# Side-chain preferences at a nanobody interface with a DUF2000 protein

Target, a DUF2000 domain-containing protein from Alphaproteobacteria (possibly one domain of it): MQEDLRLAIIVNPELPLGLLANTVGTISIGLGAKLPYIAARQLTDKSGTAIDISSDRPVPVLQADAETIRSIVLKAASFEERQAVVAFPAFARSMHVYAEYEKTFPDKELSSETIDGVGIAGPAKWVRSLTGSLKLLR

Starting binder, a nanobody (VHH) of 114 residues: QVQLVESGGGLVQAGGSLRLSCAASGSISDLDIPGWYRQAPGKQRELVAAIIFDGNIDYADSVKGRFTLSRDNAKNTVYLQMNSLKPEDTAVYYCNVQSIGSYWGQGTQVTVSS

Predicted starting complex, target first:
Amino acid sequence: MQEDLRLAIIVNPELPLGLLANTVGTISIGLGAKLPYIAARQLTDKSGTAIDISSDRPVPVLQADAETIRSIVLKAASFEERQAVVAFPAFARSMHVYAEYEKTFPDKELSSETIDGVGIAGPAKWVRSLTGSLKLLR
Amino acid sequence: QVQLVESGGGLVQAGGSLRLSCAASGSISDLDIPGWYRQAPGKQRELVAAIIFDGNIDYADSVKGRFTLSRDNAKNTVYLQMNSLKPEDTAVYYCNVQSIGSYWGQGTQVTVSS
């Protein structure tokens, strides 16, 4: 377990509620897949019912406008000590099949795209440097 | 599991100051997000201030520059210093700690008279 690891999700607060929830949910899946040890446990209640945990640590959800989210994605992607950068670009909203997304992505330039949200994971100082001016999602 | 107990609320005249305290029954981790919310009559509960990532503090625009959030890890206590109070600051103030789940105190009334 990495004691210095911090996670944050940044999402555009202007997204409609359903899209916002989906964006956060799909980013969370990507973070969990990159960092499976944060959710690798089961818990058993007093009646013997077992469930899987969601996360072993808080995952703050912050807000920013699309331009700021894009900037964070590009900065985070270039950092060697990052452990995860999971982005949800707006063009992903309309992809029905993952193969289409994979085929389309190389034709895109993230510096020119609207990014609905990003999940980041890495050293505490680095995560703070990217998120220090941001507010919690209201 | 964790119990949060607020104190320091009361009646104060506009321009005055109050310091709210929130004592936790257990440790508040560096990963946790301690803070304060408030709810005025007929309004939605709103964020006042929260500590993110050990020291990044998110203040509501309406209180920035007037309120200061701090914590004392040795005492498991979070403080909200409220200066230059205005009648619109009148509300029930709730301590909150966002961890894996979310923990709330019972609330303390702050009333600012003009």
């Amino acid at each position: 377990m990495q004691e210095d690891l911090r996670l944050a999700i940044i999402v555009n607060p202007e997204l409609p509620l359903g899209l916002l929830a989906n964006t956060v949910g799909t980013i969370s899946i990507g973070l969990g897949a990159k960092l499976p040890y944060i959710a690798a446990r089961q818990l058993t209640d007093k009646s013997g019912t077992a469930i899987d945990i969601s996360s072993d640590r808080p995952v703050p959800v912050l807000q920013a406008d699309a331009e700021t989210i894009r900037s964070i994605v590009l900065k985070a992607a270039s950092f060697e000590e990052r452990q995860a950068v999971v982005a949800f670009p707006a063009f992903a909203r309309s992809m029905h099949v993952y193969a289409e997304y994979e085929k389309t992505f190389p034709d895109k330039e993230l510096s020119s795209e609207t990014i609905d949200g990003v999940g980041i994971a890495g050293p505490a100082k680095w995560v703070r440097s990217l998120t220090g001016s941001l507010k919690l999602l209201r | 599991q964790v119990q949060l107990v607020e104190s320091g609320g009361g009646l104060v005249q506009a321009g005055g100051s109050l310091r709210l305290s929130c004592a936790a029954s257990g440790s508040i981790s560096d990963l946790d997000i301690p803070g304060w919310y408030r709810q005025a009559p007929g309004k939605q509960r709103e964020l006042v201030a929260a500590i993110i990532f050990d020291g990044n503090i998110d203040y509501a625009d309406s209180v920035k520059g007037r309120f200061t959030l701090s914590r004392d890890n040795a005492k498991n206590t979070v403080y909200l210093q409220m200066n230059s109070l205005k009648p619109e600051d009148t509300a029930v103030y709730y301590c909150n700690v966002q961890s894996i789940g979310s923990y709330w105190g019972q609330g303390t009334q702050v009333t600012v008279s003009s």

The site on the target comprised strand residues R6–A8 and L62, the S55–P60 loop, helical residues E3, V127, R128 and T131, and the C-terminal G132–R138 loop. Numbering is sequential along each chain and follows no antibody scheme. All structures and binding effects described here came from computation, not experiment. Each round introduced substitutions into the best binder so far, called the parent sequence, and was compared with it.

## CDR1 and the flank of CDR2

Round 1 combined L31F/S99T. Binder L31, in CDR1, lay against target R6 and P58, while S99, in CDR3, only grazed P58. Predicted affinity decreased. The variant could not be placed reliably on the target; the ring may have been too bulky, but the two effects were not separable.

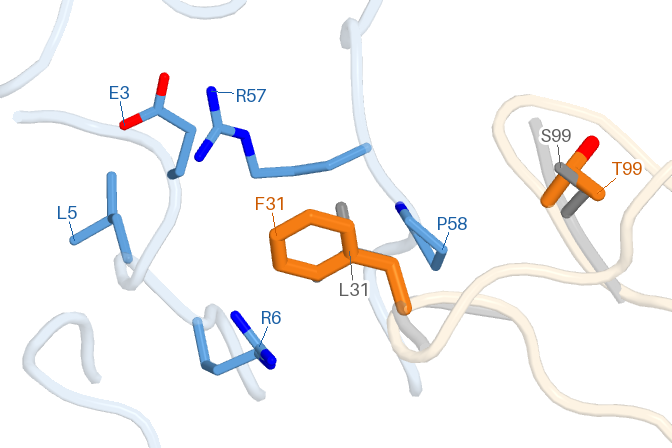
L31F/S99T near target R6, R57 and P58, with old side chains in gray, new ones in orange and target residues in blue. In every panel, a dashed line is a polar contact in that particular model; the description keeps to bonds found in a majority of the models.

In round 2, N56F/S99D replaced a CDR2 asparagine resting on target G132 and the serine beside target P58. The result was a decrease in predicted affinity. No dependable binding mode emerged, leaving the cause unclear.

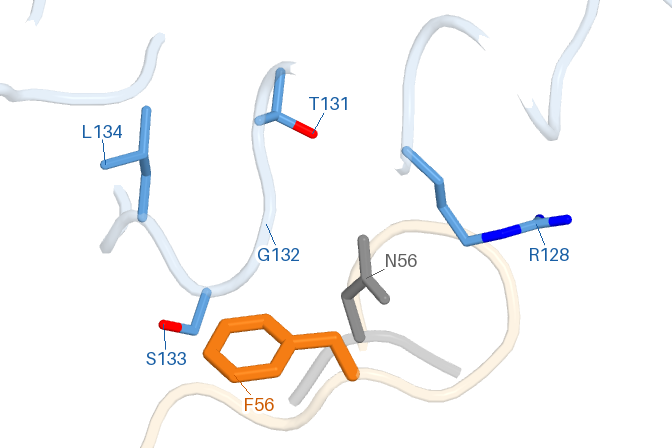
N56F with target R128 and T131–L134.

Round 3 tested D58T alone. This CDR2 aspartate contacted target K135, hydrogen-bonded to the L136 backbone and formed a salt bridge with R138. Predicted affinity fell, and the pose became uncertain. Threonine is neutral and branches close to the backbone, so it probably could not replace a carboxylate at this basic tail.

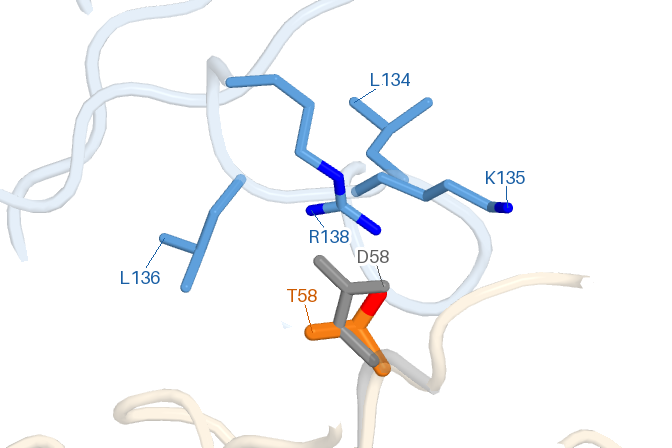
D58T laid onto the earlier design's pose, with target L134–L136 and R138.

L31V, in round 4, shortened the binder side chain facing target R6 and P58. Predicted affinity was essentially unchanged, and the parent sequence was retained. Valine kept both contacts, suggesting that the full length of leucine was dispensable.

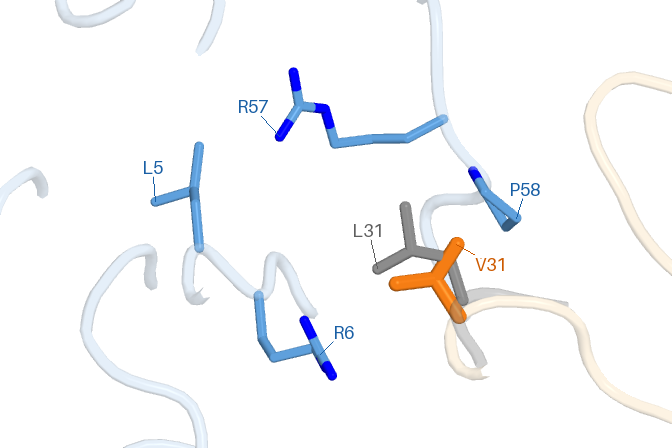
L31V with target L5, R6, R57 and P58.

Round 5 paired L31W/D32M in CDR1, changing the leucine against target R6 and P58 and an aspartate that brushed P58. Together they decreased predicted affinity. The complex was not modelled with confidence. As in round 1, a large ring at binder position 31 may have crowded the site, although it was again accompanied by another substitution.

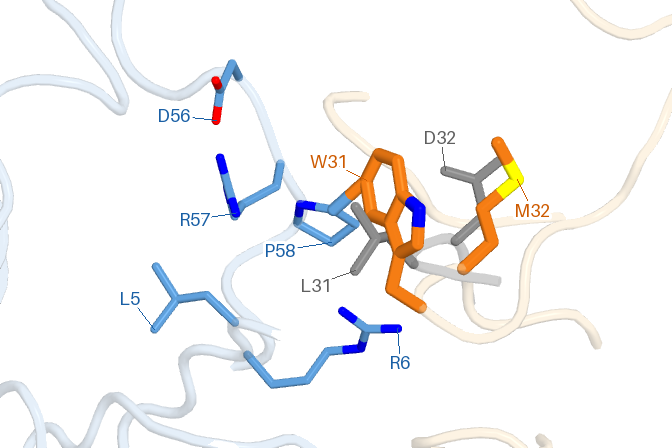
L31W/D32M with target R6 and D56–P58.

## CDR2 and its neighbours along the C-terminal segment

Round 6 introduced D58Y/S99T, altering the aspartate engaged with target K135, L136 and R138 and the serine near target P58. Predicted affinity declined, with no trustworthy pose. Loss of the carboxylate was a plausible cause, given round 3.

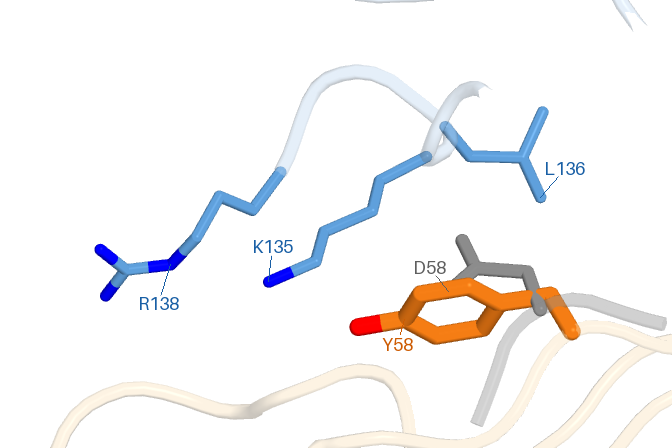
D58Y with target K135, L136 and R138.

In round 7, D54Y replaced the CDR2 aspartate that formed a salt bridge with target R128. This decreased predicted affinity. Although the new contacts could not be established, the result suggested that an aromatic ring was a poor exchange for a negative charge near the arginine.

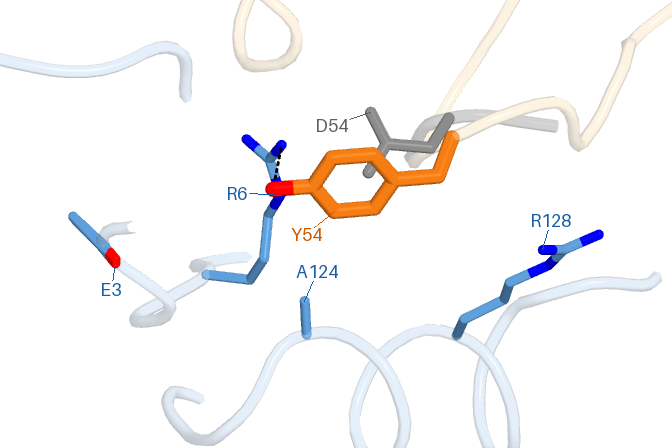
D54Y with target E3, R6 and R128.

Round 8 applied L31Q/S99W to the leucine against target R6 and P58 and the serine at the edge of P58. Predicted affinity was lower, and the binding mode remained unresolved. Either the loss of hydrophobic surface or the added bulk in CDR3 could have contributed.

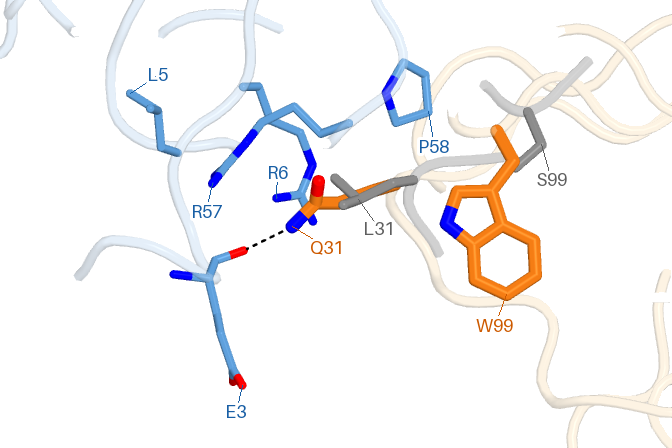
L31Q/S99W with target R6, R57 and P58.

F53Y/N56S followed in round 9. Binder F53 sat among target R6, A8, P60, V127 and R128, and binder N56 lay on target G132. Predicted affinity decreased, and no reliable complex was obtained. A hydroxyl may have been unwelcome in this largely nonpolar pocket, though the serine could also have been responsible.

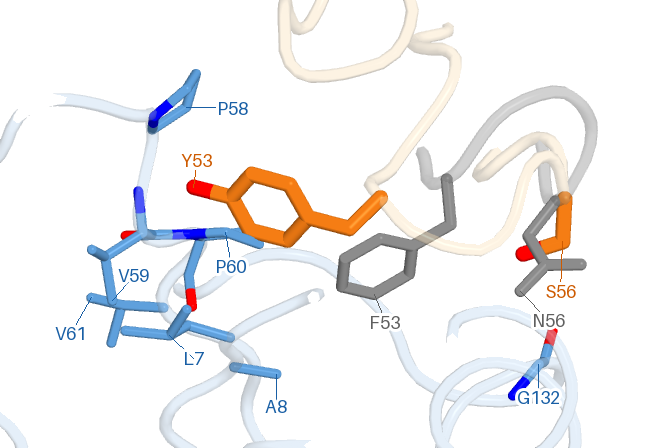
F53Y/N56S laid onto the earlier design's pose, with target A8, P60 and G132.

Round 10 placed D58H at the binder position facing target K135, L136 and R138. Predicted affinity dropped, and the placement was doubtful. Histidine, like threonine and tyrosine, can form hydrogen bonds but lacks a negative charge, which pointed to charge as the likely requirement.

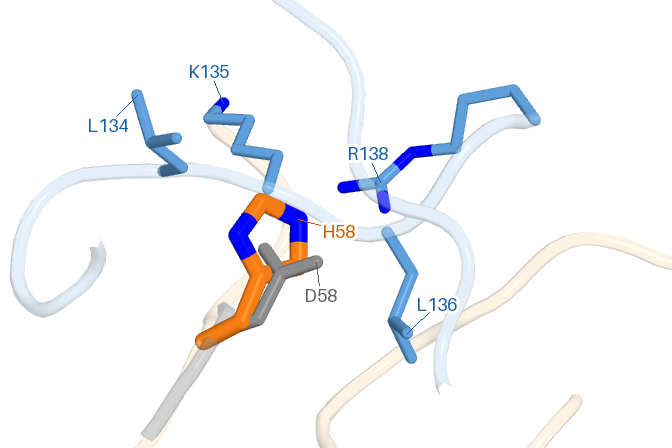
D58H laid onto the earlier design's pose, with target L134–L136 and R138.

In round 11, G55Y added a side chain at a CDR2 position that had no persistent target contact. Predicted affinity increased, and the variant became the parent sequence. The tyrosine lay against target R128, and binder I52 gained a contact with target P60. Aromatic rings associate favorably with arginine, so covering this previously unused surface probably explained the gain.

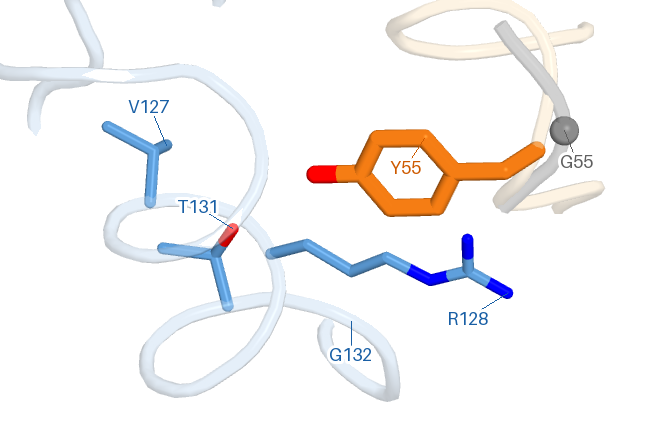
G55Y with target V127, R128, T131 and G132.

Round 12 combined D32N/F53L, changing the aspartate that skimmed target P58 and the phenylalanine then contacting target R6, A8, P60 and V127. Predicted affinity decreased sharply. No credible pose was found. The smaller leucine may have left the pocket underfilled, but its effect was not isolated.

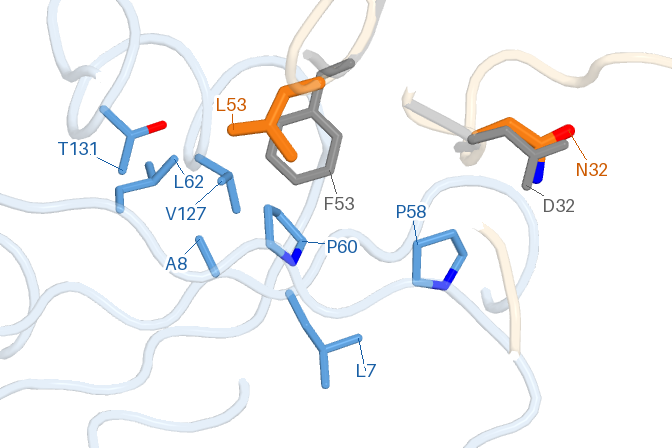
D32N/F53L with target A8, P58, P60 and V127.

## The target's S55–P60 loop and adjacent strand

Round 13 made Q98Y/I100D in CDR3. Binder Q98 had only marginal contact with target P58, whereas I100 rested on target D56 and R57. Predicted affinity rose, and both substitutions were carried forward. Y98 lay over target P58 and V59 and hydrogen-bonded to the V59 backbone, while D100 made only glancing contact with target S55 and D56. Binder I52 lost its contact with target P60, and binder N56 its contact with G132. The new contacts favored tyrosine as the explanation, since it offered both a flat surface for proline and a hydrogen bond, but neither substitution was tested alone.

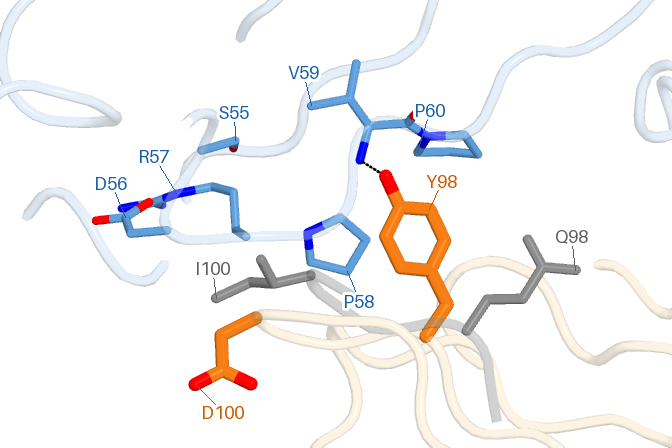
Q98Y/I100D with the target's S55–P60 loop.

In round 14, L31D/F53W replaced the leucine then touching target R6, R57 and P58 and the phenylalanine against target R6, P60 and V127. The pair increased predicted affinity and entered the parent sequence. Binder D31 formed a salt bridge with target R6, as did binder D54. W53 preserved the phenylalanine's contacts and also reached target L7. Charge pairing and fuller occupation of the pocket may both have helped, in unknown proportions.

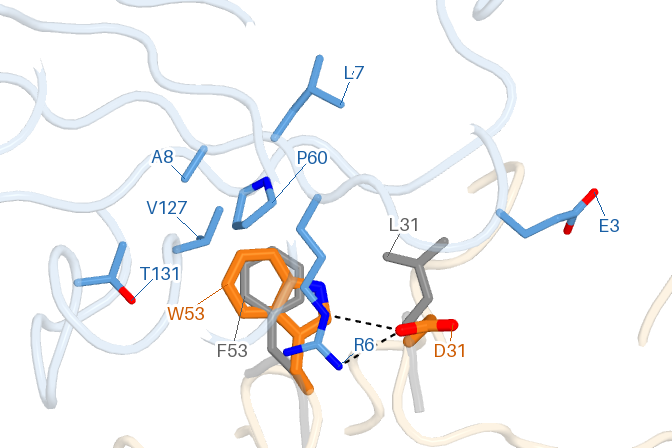
L31D/F53W with target R6, L7, P60 and V127.

Round 15 tested I52V/S99W. Binder I52, in CDR2, contacted target L136, and S99 lightly touched target R57 and P58. A large decrease in predicted affinity followed, with no settled binding mode. Valine may have fallen short of L136, or tryptophan may have crowded the loop. Every variant altering binder S99 had lost predicted affinity, but each carried a second substitution.

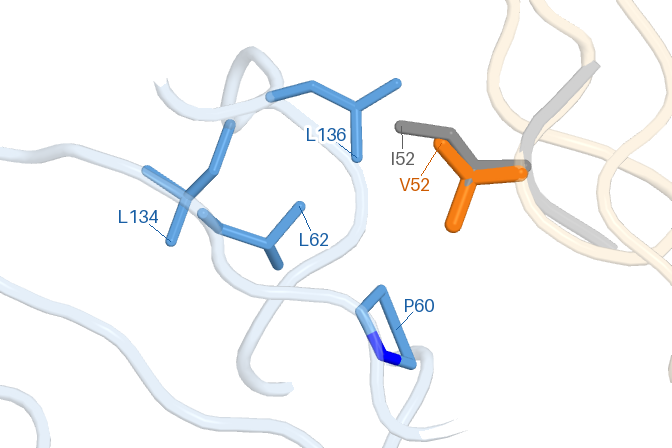
I52V with target P60, L62, L134 and L136.

## The rim around target R128 and P58

Round 16 introduced Y55R/Y59H in CDR2. Binder Y55 lay on target R128 and hydrogen-bonded to T131, while binder Y59 bonded to target R138 through its backbone. Predicted affinity fell steeply. H59 kept the backbone bond, but R55 brought a positive charge close to target R128 and lost the tyrosine's interactions, making it the likelier cause. Binder W53 also lost contact with target L7. A new contact between binder L47 and target L136, and a salt bridge from binder D54 to R128, evidently did not compensate.

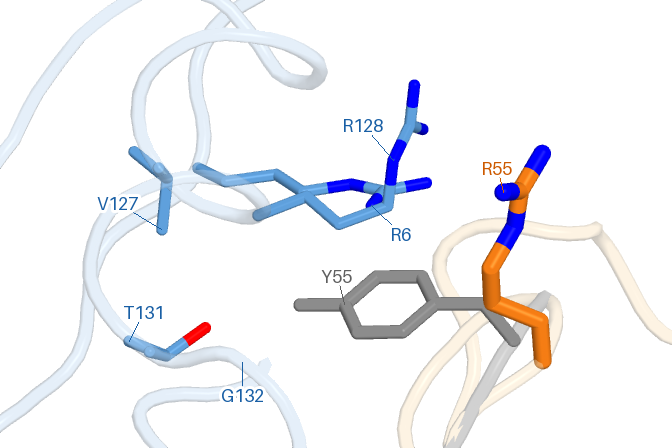
Y55R with target R6, R128 and T131.

D32K/Y98W, in round 17, changed the aspartate at the fringe of target P58 and the tyrosine that covered target P58 and V59 and bonded to the V59 backbone. Predicted affinity decreased. Binder W98 extended to target P60 but lacked the hydrogen bond, and K32 made no lasting contact. The salt bridge from binder D31 to target R6 and the contact of W53 with target L7 also disappeared. Both the missing bond and a charge reversal beside D31 were plausible causes.

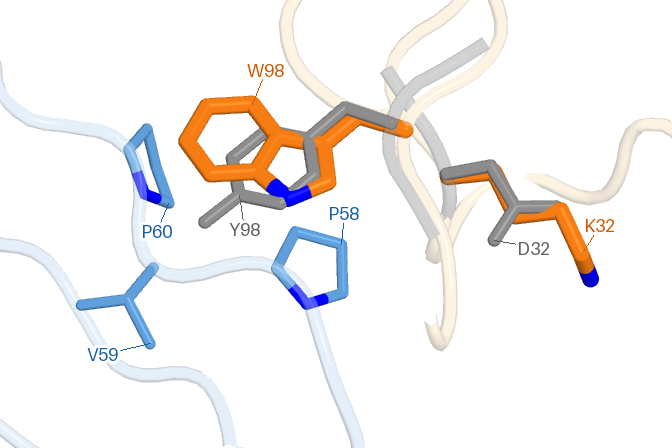
D32K/Y98W with target P58, V59 and P60.

In round 18, D54E lengthened the binder side chain paired with target R6. Predicted affinity stayed about the same, so the substitution was not adopted. Glutamate formed salt bridges with both target R6 and R128; its greater flexibility may have offset the added interaction.

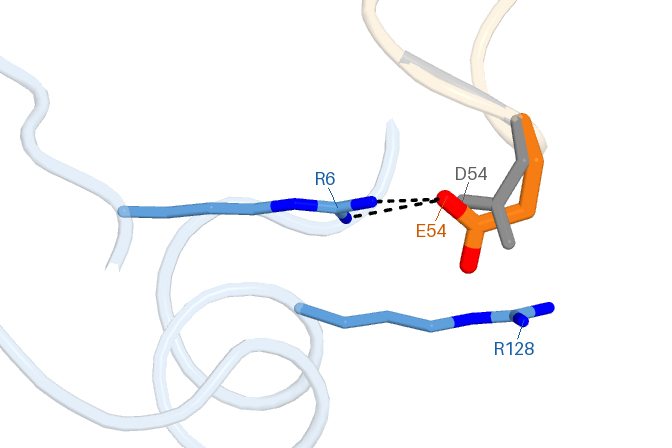
D54E with target R6 and R128.

## Requirements of the site

The best design was that of round 14, carrying L31D/F53W/G55Y/Q98Y/I100D. Its predicted affinity was far above that of the starting nanobody, and its interface was modelled with moderate confidence.

Final sequence: QVQLVESGGGLVQAGGSLRLSCAASGSISDDDIPGWYRQAPGKQRELVAAIIWDYNIDYADSVKGRFTLSRDNAKNTVYLQMNSLKPEDTAVYYCNVYSDGSYWGQGTQVTVSS

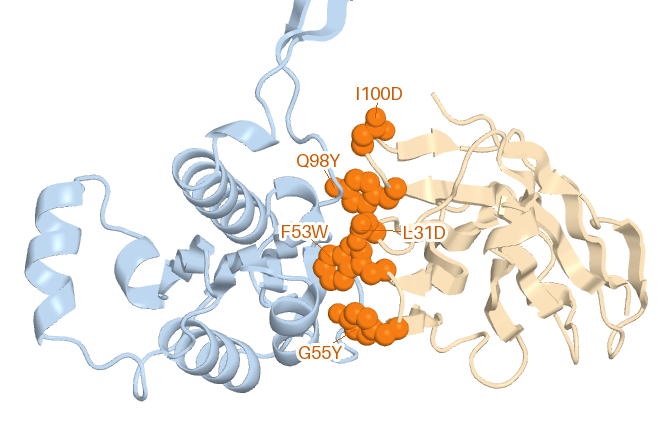
The whole final complex, with the target in pale blue, the binder in pale orange and side chains that differ from the start as orange spheres.

The predictions favored acidic side chains facing the target's arginines, arranged around aromatic contacts. Binder position 58 preferred aspartate against target K135–R138, position 54 accepted aspartate or glutamate near R6 and R128, and the best design added aspartate at 31 against R6. Tryptophan at binder position 53 occupied the pocket formed by target R6, L7, P60 and V127, with I52 contacting L136 nearby. Tyrosine suited binder position 55, against target R128 and T131, and position 98, against target P58 and V59, providing both surface contact and hydrogen bonding.

The predictions most clearly disfavored removing the negative charge at binder position 54 or 58. Evidence from paired substitutions also argued, less directly, against a positive charge at 55 or 32, large rings at 31, leucine or tyrosine at 53, tryptophan at 98, and replacement of the small serine at 99.